Biochemist: The target is a STAS/SEC14 domain-containing protein from Stenotrophomonas.

Target sequence: MGLVINEAVVLRAVFHGAVDAHQIRYWLDRVQALIDAHRPFYFVASTAPGATFCDDYRALQAVWYKQYKAAFRRYCRGLVRIASDAADQQRLDTPALHAAWAVPYFVTADAGAGMRWIGEHLEQADAH

Starting minibinder: GVLSLEEVLEILADGRLEEAFDEAEKFIERKREQNPDPPDYSQLLDDVEEIRESGIGAEEALRKILEAFRQ

In silico complex, binder last:
């Protein structure tokens, strides 16, 4: 075969300021829509310094993940966390979090490195 | 309170499986509470619940989750 085309959606989420329950449900709904459409994706997330999260965000995520964990792990080809600094990177880049997500997981303070990492993974999916 | 990682692993190695699950959940919940933004360990708590309910390979599966916190 002389041509291979690989494609995937990249969702980029920036959490900043006061993040409320509606915003948490909104980003979960966007991921769910890709899952429901059977579309592979990469998820790129960052949390700005000073961002706060509503009291019930963990419960909202937990309920969603309980329902969609297997499908998330099937369609998410990679999760990139853009860290704000080295301390944030150390907090996010742990073996426990690699295990928790159970998808390819990359933490970097450099958004450019994150996009290069995605490109490399898209090429690897191509190598079959 | 919450037992240390090594204490939970000892309970598991002793074959006290239900007690190991109870203590593992407390340990992971504490880790979740110590993170004020979403790096969220809810996925691991759900994984632990599923392992407990299935029962198949439960000791080794739980050990694998707990050992991720050691590394």
């Amino acid at each position: 075969m002389g041509l291979v085309i690989n494609e995937a959606v990249v969702l980029r989420a920036v959490f900043h300021g006061a993040v409320d329950a509606h915003q948490i449900r909104y980003w979960l709904d966007r991921v769910q829509a890709l899952i429901d459409a059977h579309r592979p994706f990469y998820f790129v997330a960052s949390t700005a310094p000073g961002a706060t999260f509503c009291d019930d965000y963990r419960a909202l995520q937990a309920v969603w993940y309980k329902q969609y964990k297997a499908a998330f792990r099937r369609y998410c080809r990679g999760l990139v966390r853009i860290a704000s600094d080295a301390a944030d990177q150390q907090r996010l880049d742990t073996p426990a979090l690699h295990a928790a997500w159970a998808v390819p997981y990359f933490v970097t303070a450099d958004a450019g490195a994150g996009m290069r990492w995605i490109g490399e993974h898209l090429e690897q999916a191509d190598a079959h | 309170g919450v037992l240390s990682l090594e204490e939970v692993l000892e309970i598991l190695a002793d074959g006290r499986l239900e007690e190991a699950f109870d203590e593992a959940e407390k340990f992971i919940e504490r880790k979740r509470e110590q993170n004020p933004d979403p790096p969220d360990y809810s996925q691991l708590l759900d994984d632990v619940e599923e392992i407990r309910e299935s029962g198949i390979g439960a000791e080794e599966a739980l050990r694998k989750i707990l050992e991720a916190f050691r590394q």

All structures and binding outcomes here are computed predictions, not laboratory measurements.

Binder D40, in a loop, only grazes target R58, Q61 and L97. Is the D40E variant predicted to bind more tightly or more loosely than the starting design?

Structural biologist: More loosely. No reliable pose emerges, so contacts cannot explain why. The starting design remains the parent, the best so far, on which the next variant is built.

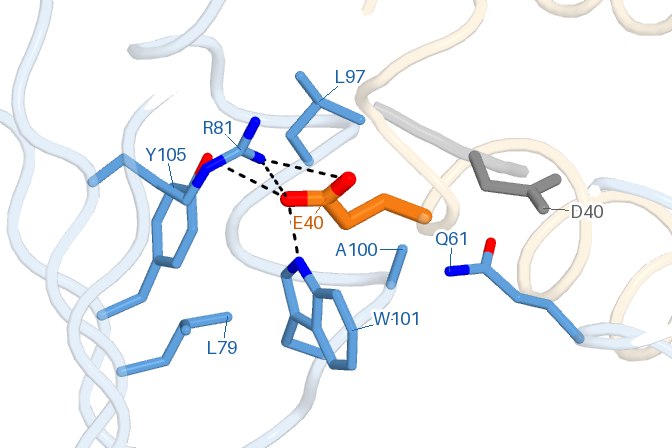
Binder D40E near target Q61, R81, L97 and W101, with the old side chain gray, the new one orange and target residues blue. Each close-up shows one of several predicted models, with close polar atoms joined by dashes; some don't hold up in repeat predictions, and the text doesn't count them.

Biochemist: Binder L44, in helix 3, rests against target A100. Does L44M damage predicted binding?

Structural biologist: No, it improves greatly, and this variant becomes the parent. Methionine reaches target A99 as well as A100, and binder Y41 and S42 gain contacts. Its flexible chain probably fits better over these small alanines.

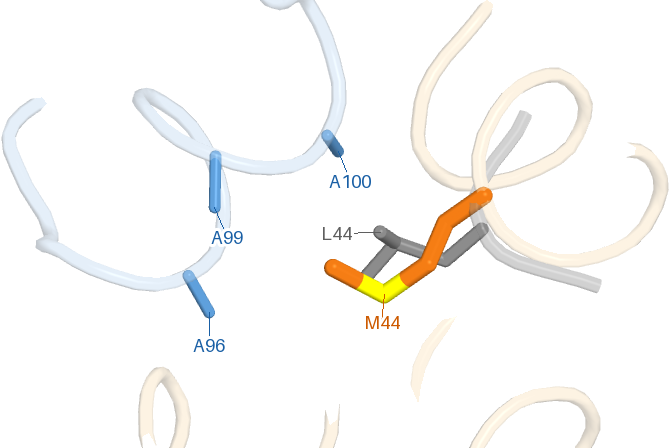
Binder L44M beside target A96, A99 and A100.

Biochemist: Binder E50, in helix 3, forms a salt bridge with target K69. How does E50A affect binding?

Structural biologist: Very negatively, in the prediction. The variant cannot be placed with confidence, though losing the charge pairing is a plausible cause.

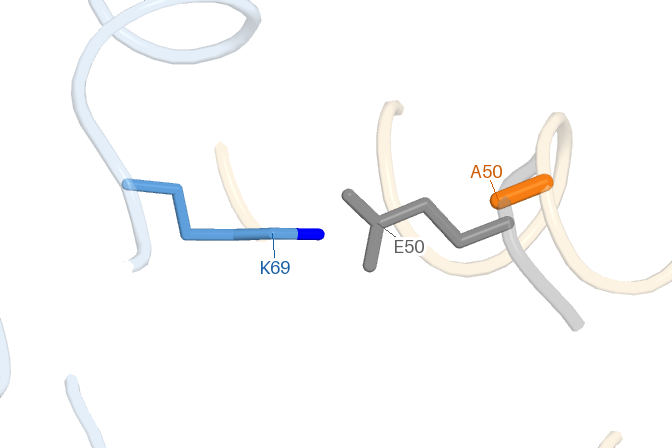
Binder E50A beside target K69.

Biochemist: Neighboring binder E49 pairs with target K66. Does E49L tighten or loosen modelled binding?

Structural biologist: It loosens it. Leucine finds no lasting target contact, which suggests that the acid's attraction to the lysine is useful.

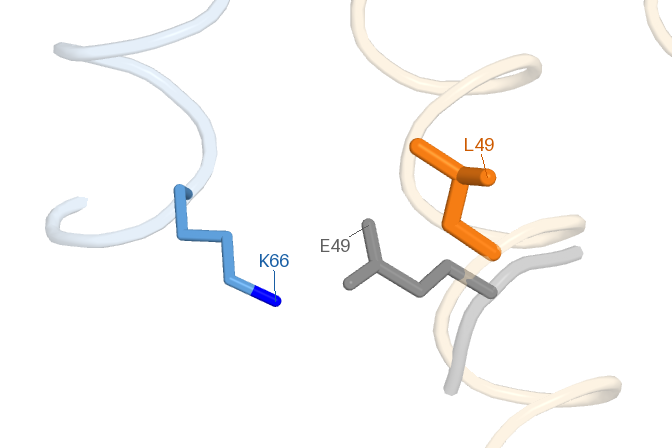
Binder E49L beside target K66.

Biochemist: Binder Q43, in helix 3, lies against target Y65, K69, A100 and W101. Does Q43M harm binding?

Structural biologist: It doesn't; predicted binding holds about steady, and the parent stays. Methionine trades target A100 for F72. Any hydrophobic gain may be offset elsewhere, as binder D40 loses its salt bridge to target R81.

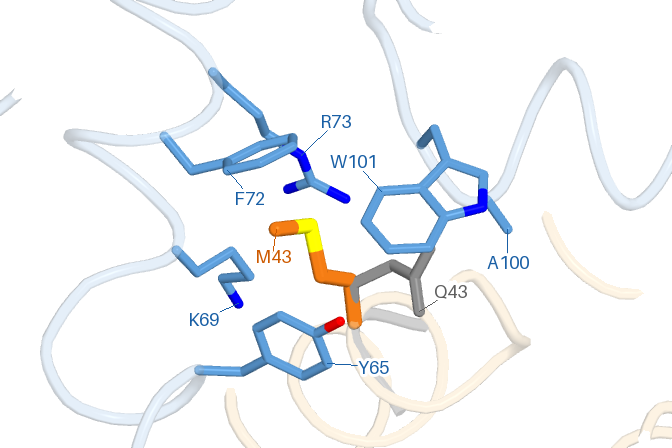
Binder Q43M among target Y65, K69, F72, A100 and W101.

Biochemist: Binder D46, also in helix 3, makes salt bridges with target K66 and K69. What does D46I do to binding?

Structural biologist: It is predicted to weaken it sharply. Isoleucine touches target Y65 and K66, but that packing apparently cannot replace the salt bridges.

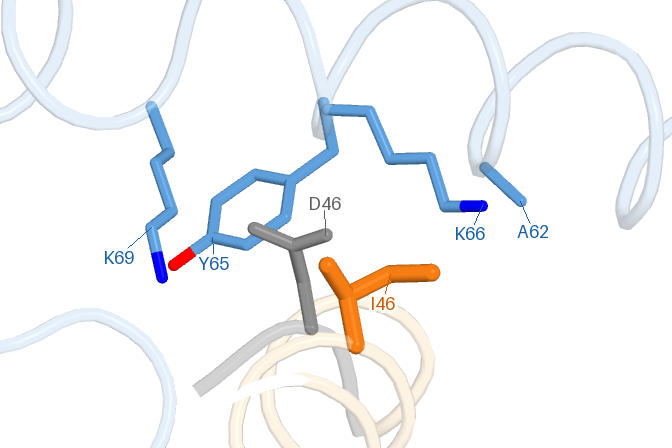
Binder D46I near target Y65, K66 and K69.

Biochemist: If that lysine-paired aspartate becomes alanine, in D46A, is computed binding tighter or looser than the parent's?

Structural biologist: Much looser. Alanine merely touches target K69. Since a bulky and a small replacement both do badly, the missing charge is the likely cause.

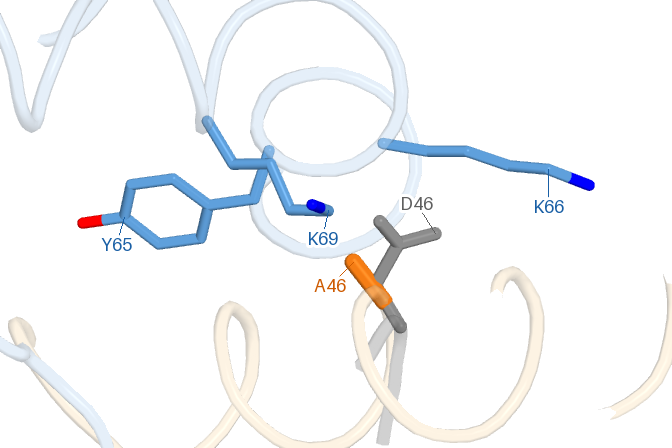
Binder D46A near target Y65, K66 and K69.

Biochemist: Binder E33, in helix 2, just brushes target R58. Does E33Q impair binding?

Structural biologist: It does; predicted binding suffers badly. Yet Q33 lies against target R58 and hydrogen-bonds to it, including through the backbone. Added contacts need not make a better design.

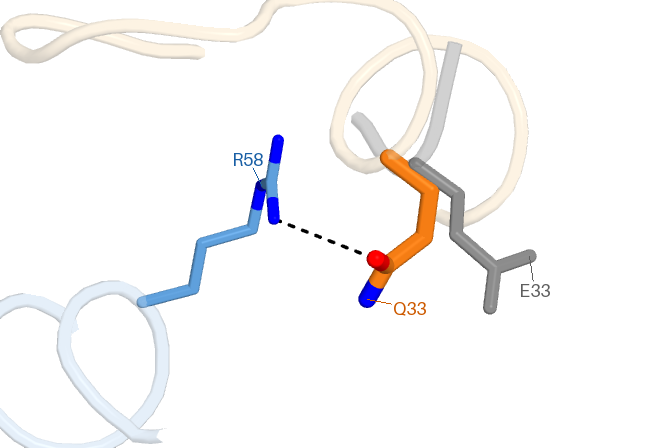
Binder E33Q beside target R58.

Biochemist: How is binding affected by E33F, at that same glancing contact?

Structural biologist: Very negatively, by prediction. F33 makes only a backbone hydrogen bond to target R58. Both substitutions remove a negative charge near that arginine, so longer-range attraction may matter, though the contacts don't settle it.

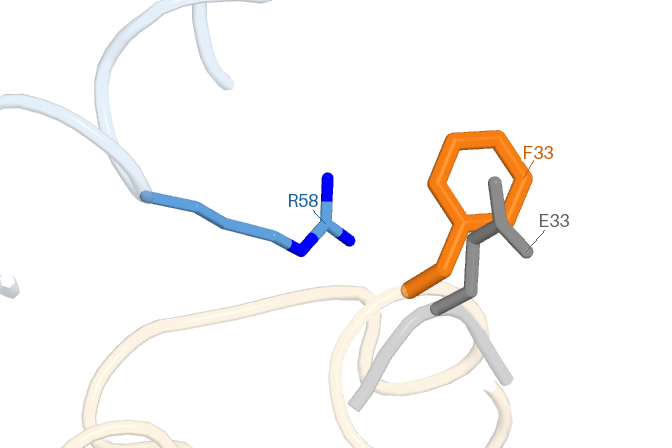
Binder E33F beside target R58.

Biochemist: Back to binder Q43, against target Y65, K69, A100 and W101. Is Q43F expected to bind more tightly or more loosely?

Structural biologist: More tightly, so it joins L44M in the parent. The ring sits against target Y65, K69, F72 and W101. Methionine reaches the same residues without benefit, suggesting that this aromatic patch prefers a rigid, flat partner.

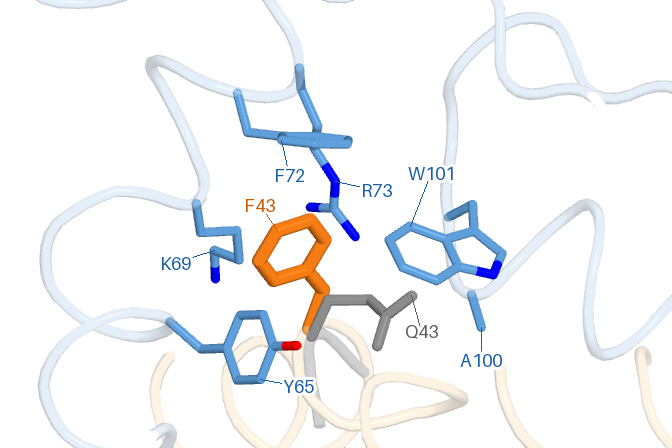
Binder Q43F among target Y65, K69, F72 and W101.

Biochemist: Binder Y41, in the loop, covers target A96, L97 and A100. Does Y41L hurt binding?

Structural biologist: Yes, modelled binding suffers. Leucine retains only target L97, probably because it cannot span the surface that the ring covers.

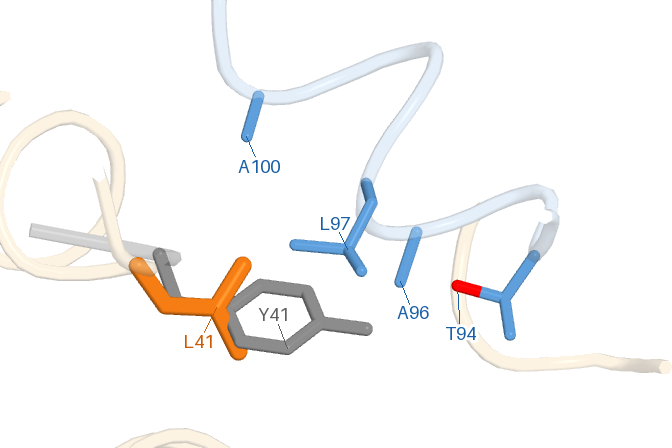
Binder Y41L near target A96, L97 and A100.

Biochemist: Binder F69, in helix 4, leans on target A96. What is the predicted effect of F69V?

Structural biologist: Strongly negative. Valine still touches target A96, but the backbone hydrogen bond between that alanine and binder A68 disappears. A short, beta-branched residue may unsettle this end of the helix.

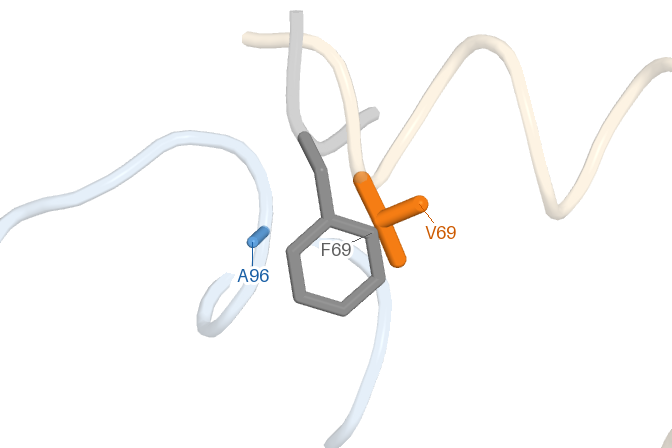
Binder F69V beside target A96.

Biochemist: In the current parent, binder D40 forms a salt bridge with target R81, touches L97 and hydrogen-bonds to W101. Does D40Y strengthen or weaken predicted binding?

Structural biologist: It weakens it. Tyrosine hydrogen-bonds to target R81 and lies against R81, L92, L97 and W101. The broader packing seems not to repay the lost salt bridge and tryptophan hydrogen bond.

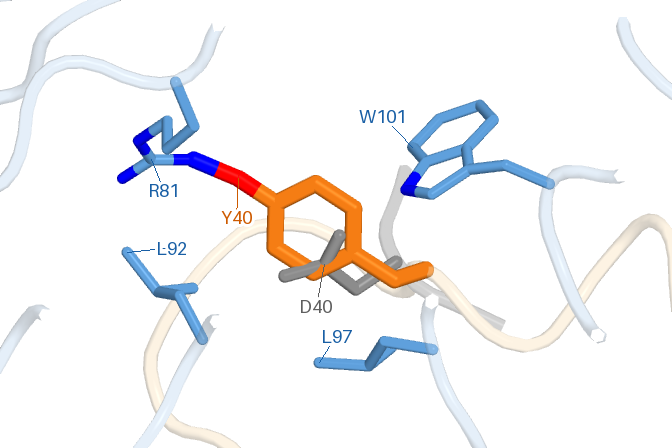
Binder D40Y among target R81, L92, L97 and W101.

Biochemist: Starting from those same aspartate contacts, does D40E damage binding in this parent?

Structural biologist: No, computed binding is about level, and the parent is kept. Glutamate preserves those interactions, presumably because it keeps the carboxylate. The same substitution sets back the starting design, so its effect depends on the surrounding sequence.

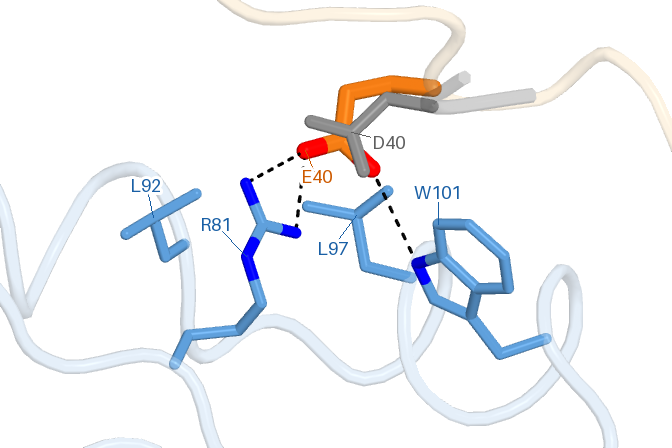
Binder D40E among target R81, L92, L97 and W101.

Biochemist: Binder D47, in helix 3, has salt bridges to target K69 and R73. How does binding respond to D47Y?

Structural biologist: It is predicted to fall steeply. There is no dependable pose to inspect; lost charge and added bulk are both possible causes.

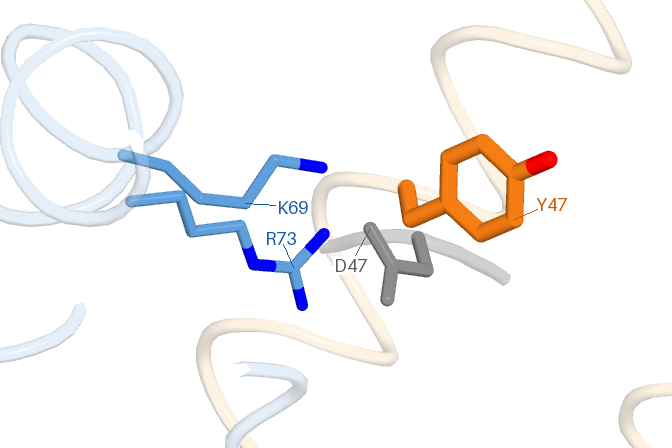
Binder D47Y beside target K69 and R73.

Biochemist: Returning to binder F69, against target A96, is F69M modelled as tighter or looser than the parent?

Structural biologist: Looser. Like valine, methionine keeps the contact while binder A68 loses its backbone bond to target A96. The phenyl ring may help hold that backbone in position.

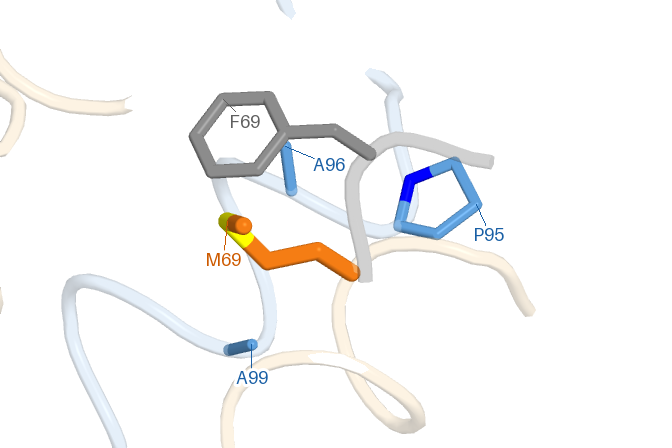
Binder F69M near target P95, A96 and A99.

Biochemist: Binder P36, in the loop, sits against target R91. Does P36G compromise binding?

Structural biologist: It doesn't; predicted binding improves, and the substitution enters the parent. Glycine has no persistent target contact, but binder N35's hydrogen bond to target R91 now involves the backbone. Added flexibility may let the loop settle more comfortably.

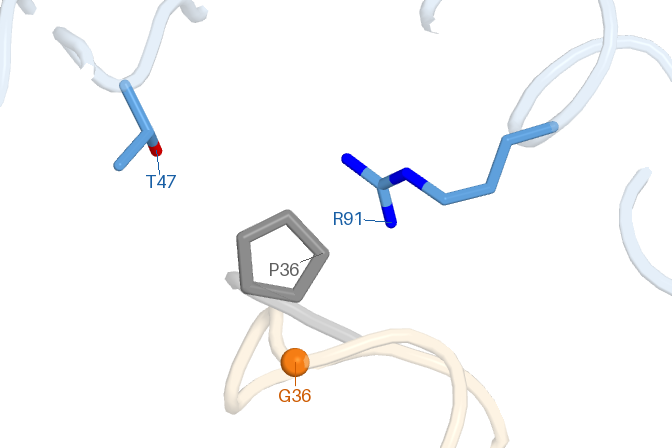
Binder P36G near target T47 and R91.

Biochemist: With that glycine in place, binder Y41 still covers target A96, L97 and A100. How does Y41L affect predicted binding now?

Structural biologist: Negatively again. Leucine reaches target A96 and L97 but misses A100, and binder D40 loses its salt bridge to target R81. Both losses occur in both Y41L variants, so the ring may also brace the loop.

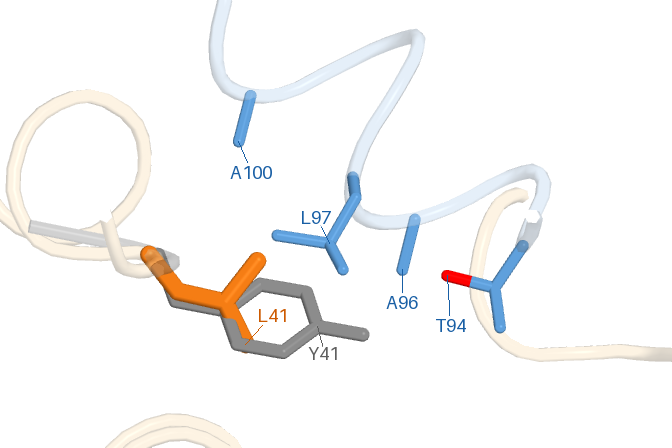
Binder Y41L near target T94, A96, L97 and A100.

Biochemist: Which design is best overall?

Structural biologist: The one carrying P36G, Q43F and L44M. It is predicted to bind far better than the start, with a confidently modelled interface.

Its sequence: GVLSLEEVLEILADGRLEEAFDEAEKFIERKREQNGDPPDYSFMLDDVEEIRESGIGAEEALRKILEAFRQ

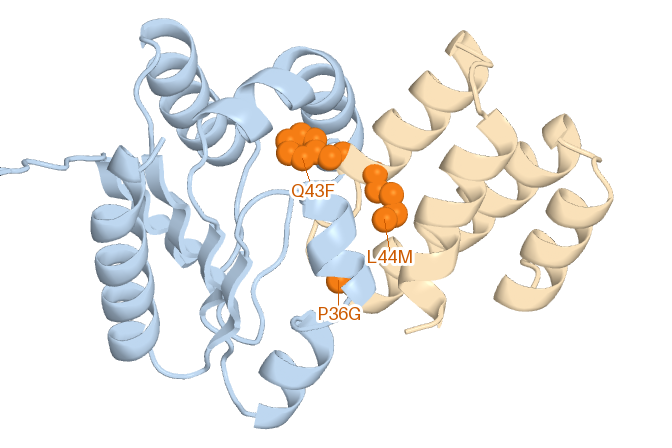
The whole final complex, with the target pale blue, the binder pale orange and side chains that differ from the start as orange spheres.

Biochemist: What does this target want from a binder?

Structural biologist: The predictions favor hydrophobic packing bordered by acids. On the binder, that means phenylalanine at 43 against target Y65, F72 and W101, methionine at 44 over target A99 and A100, and the rings of binder Y41 and F69 near target A96. Binder D46, D47, E49 and E50 are best kept acidic, facing the target's basic patch of K66, K69 and R73. In the binder's loop, the predictions favor glycine over proline at 36, and an acid at 40 for target R81 and W101.

They disfavor replacing the binder's rings at 41 and 69 with aliphatic chains, or trading its acids for neutral residues. That includes the peripheral E33, and it holds even when the replacement appears to touch more of the target.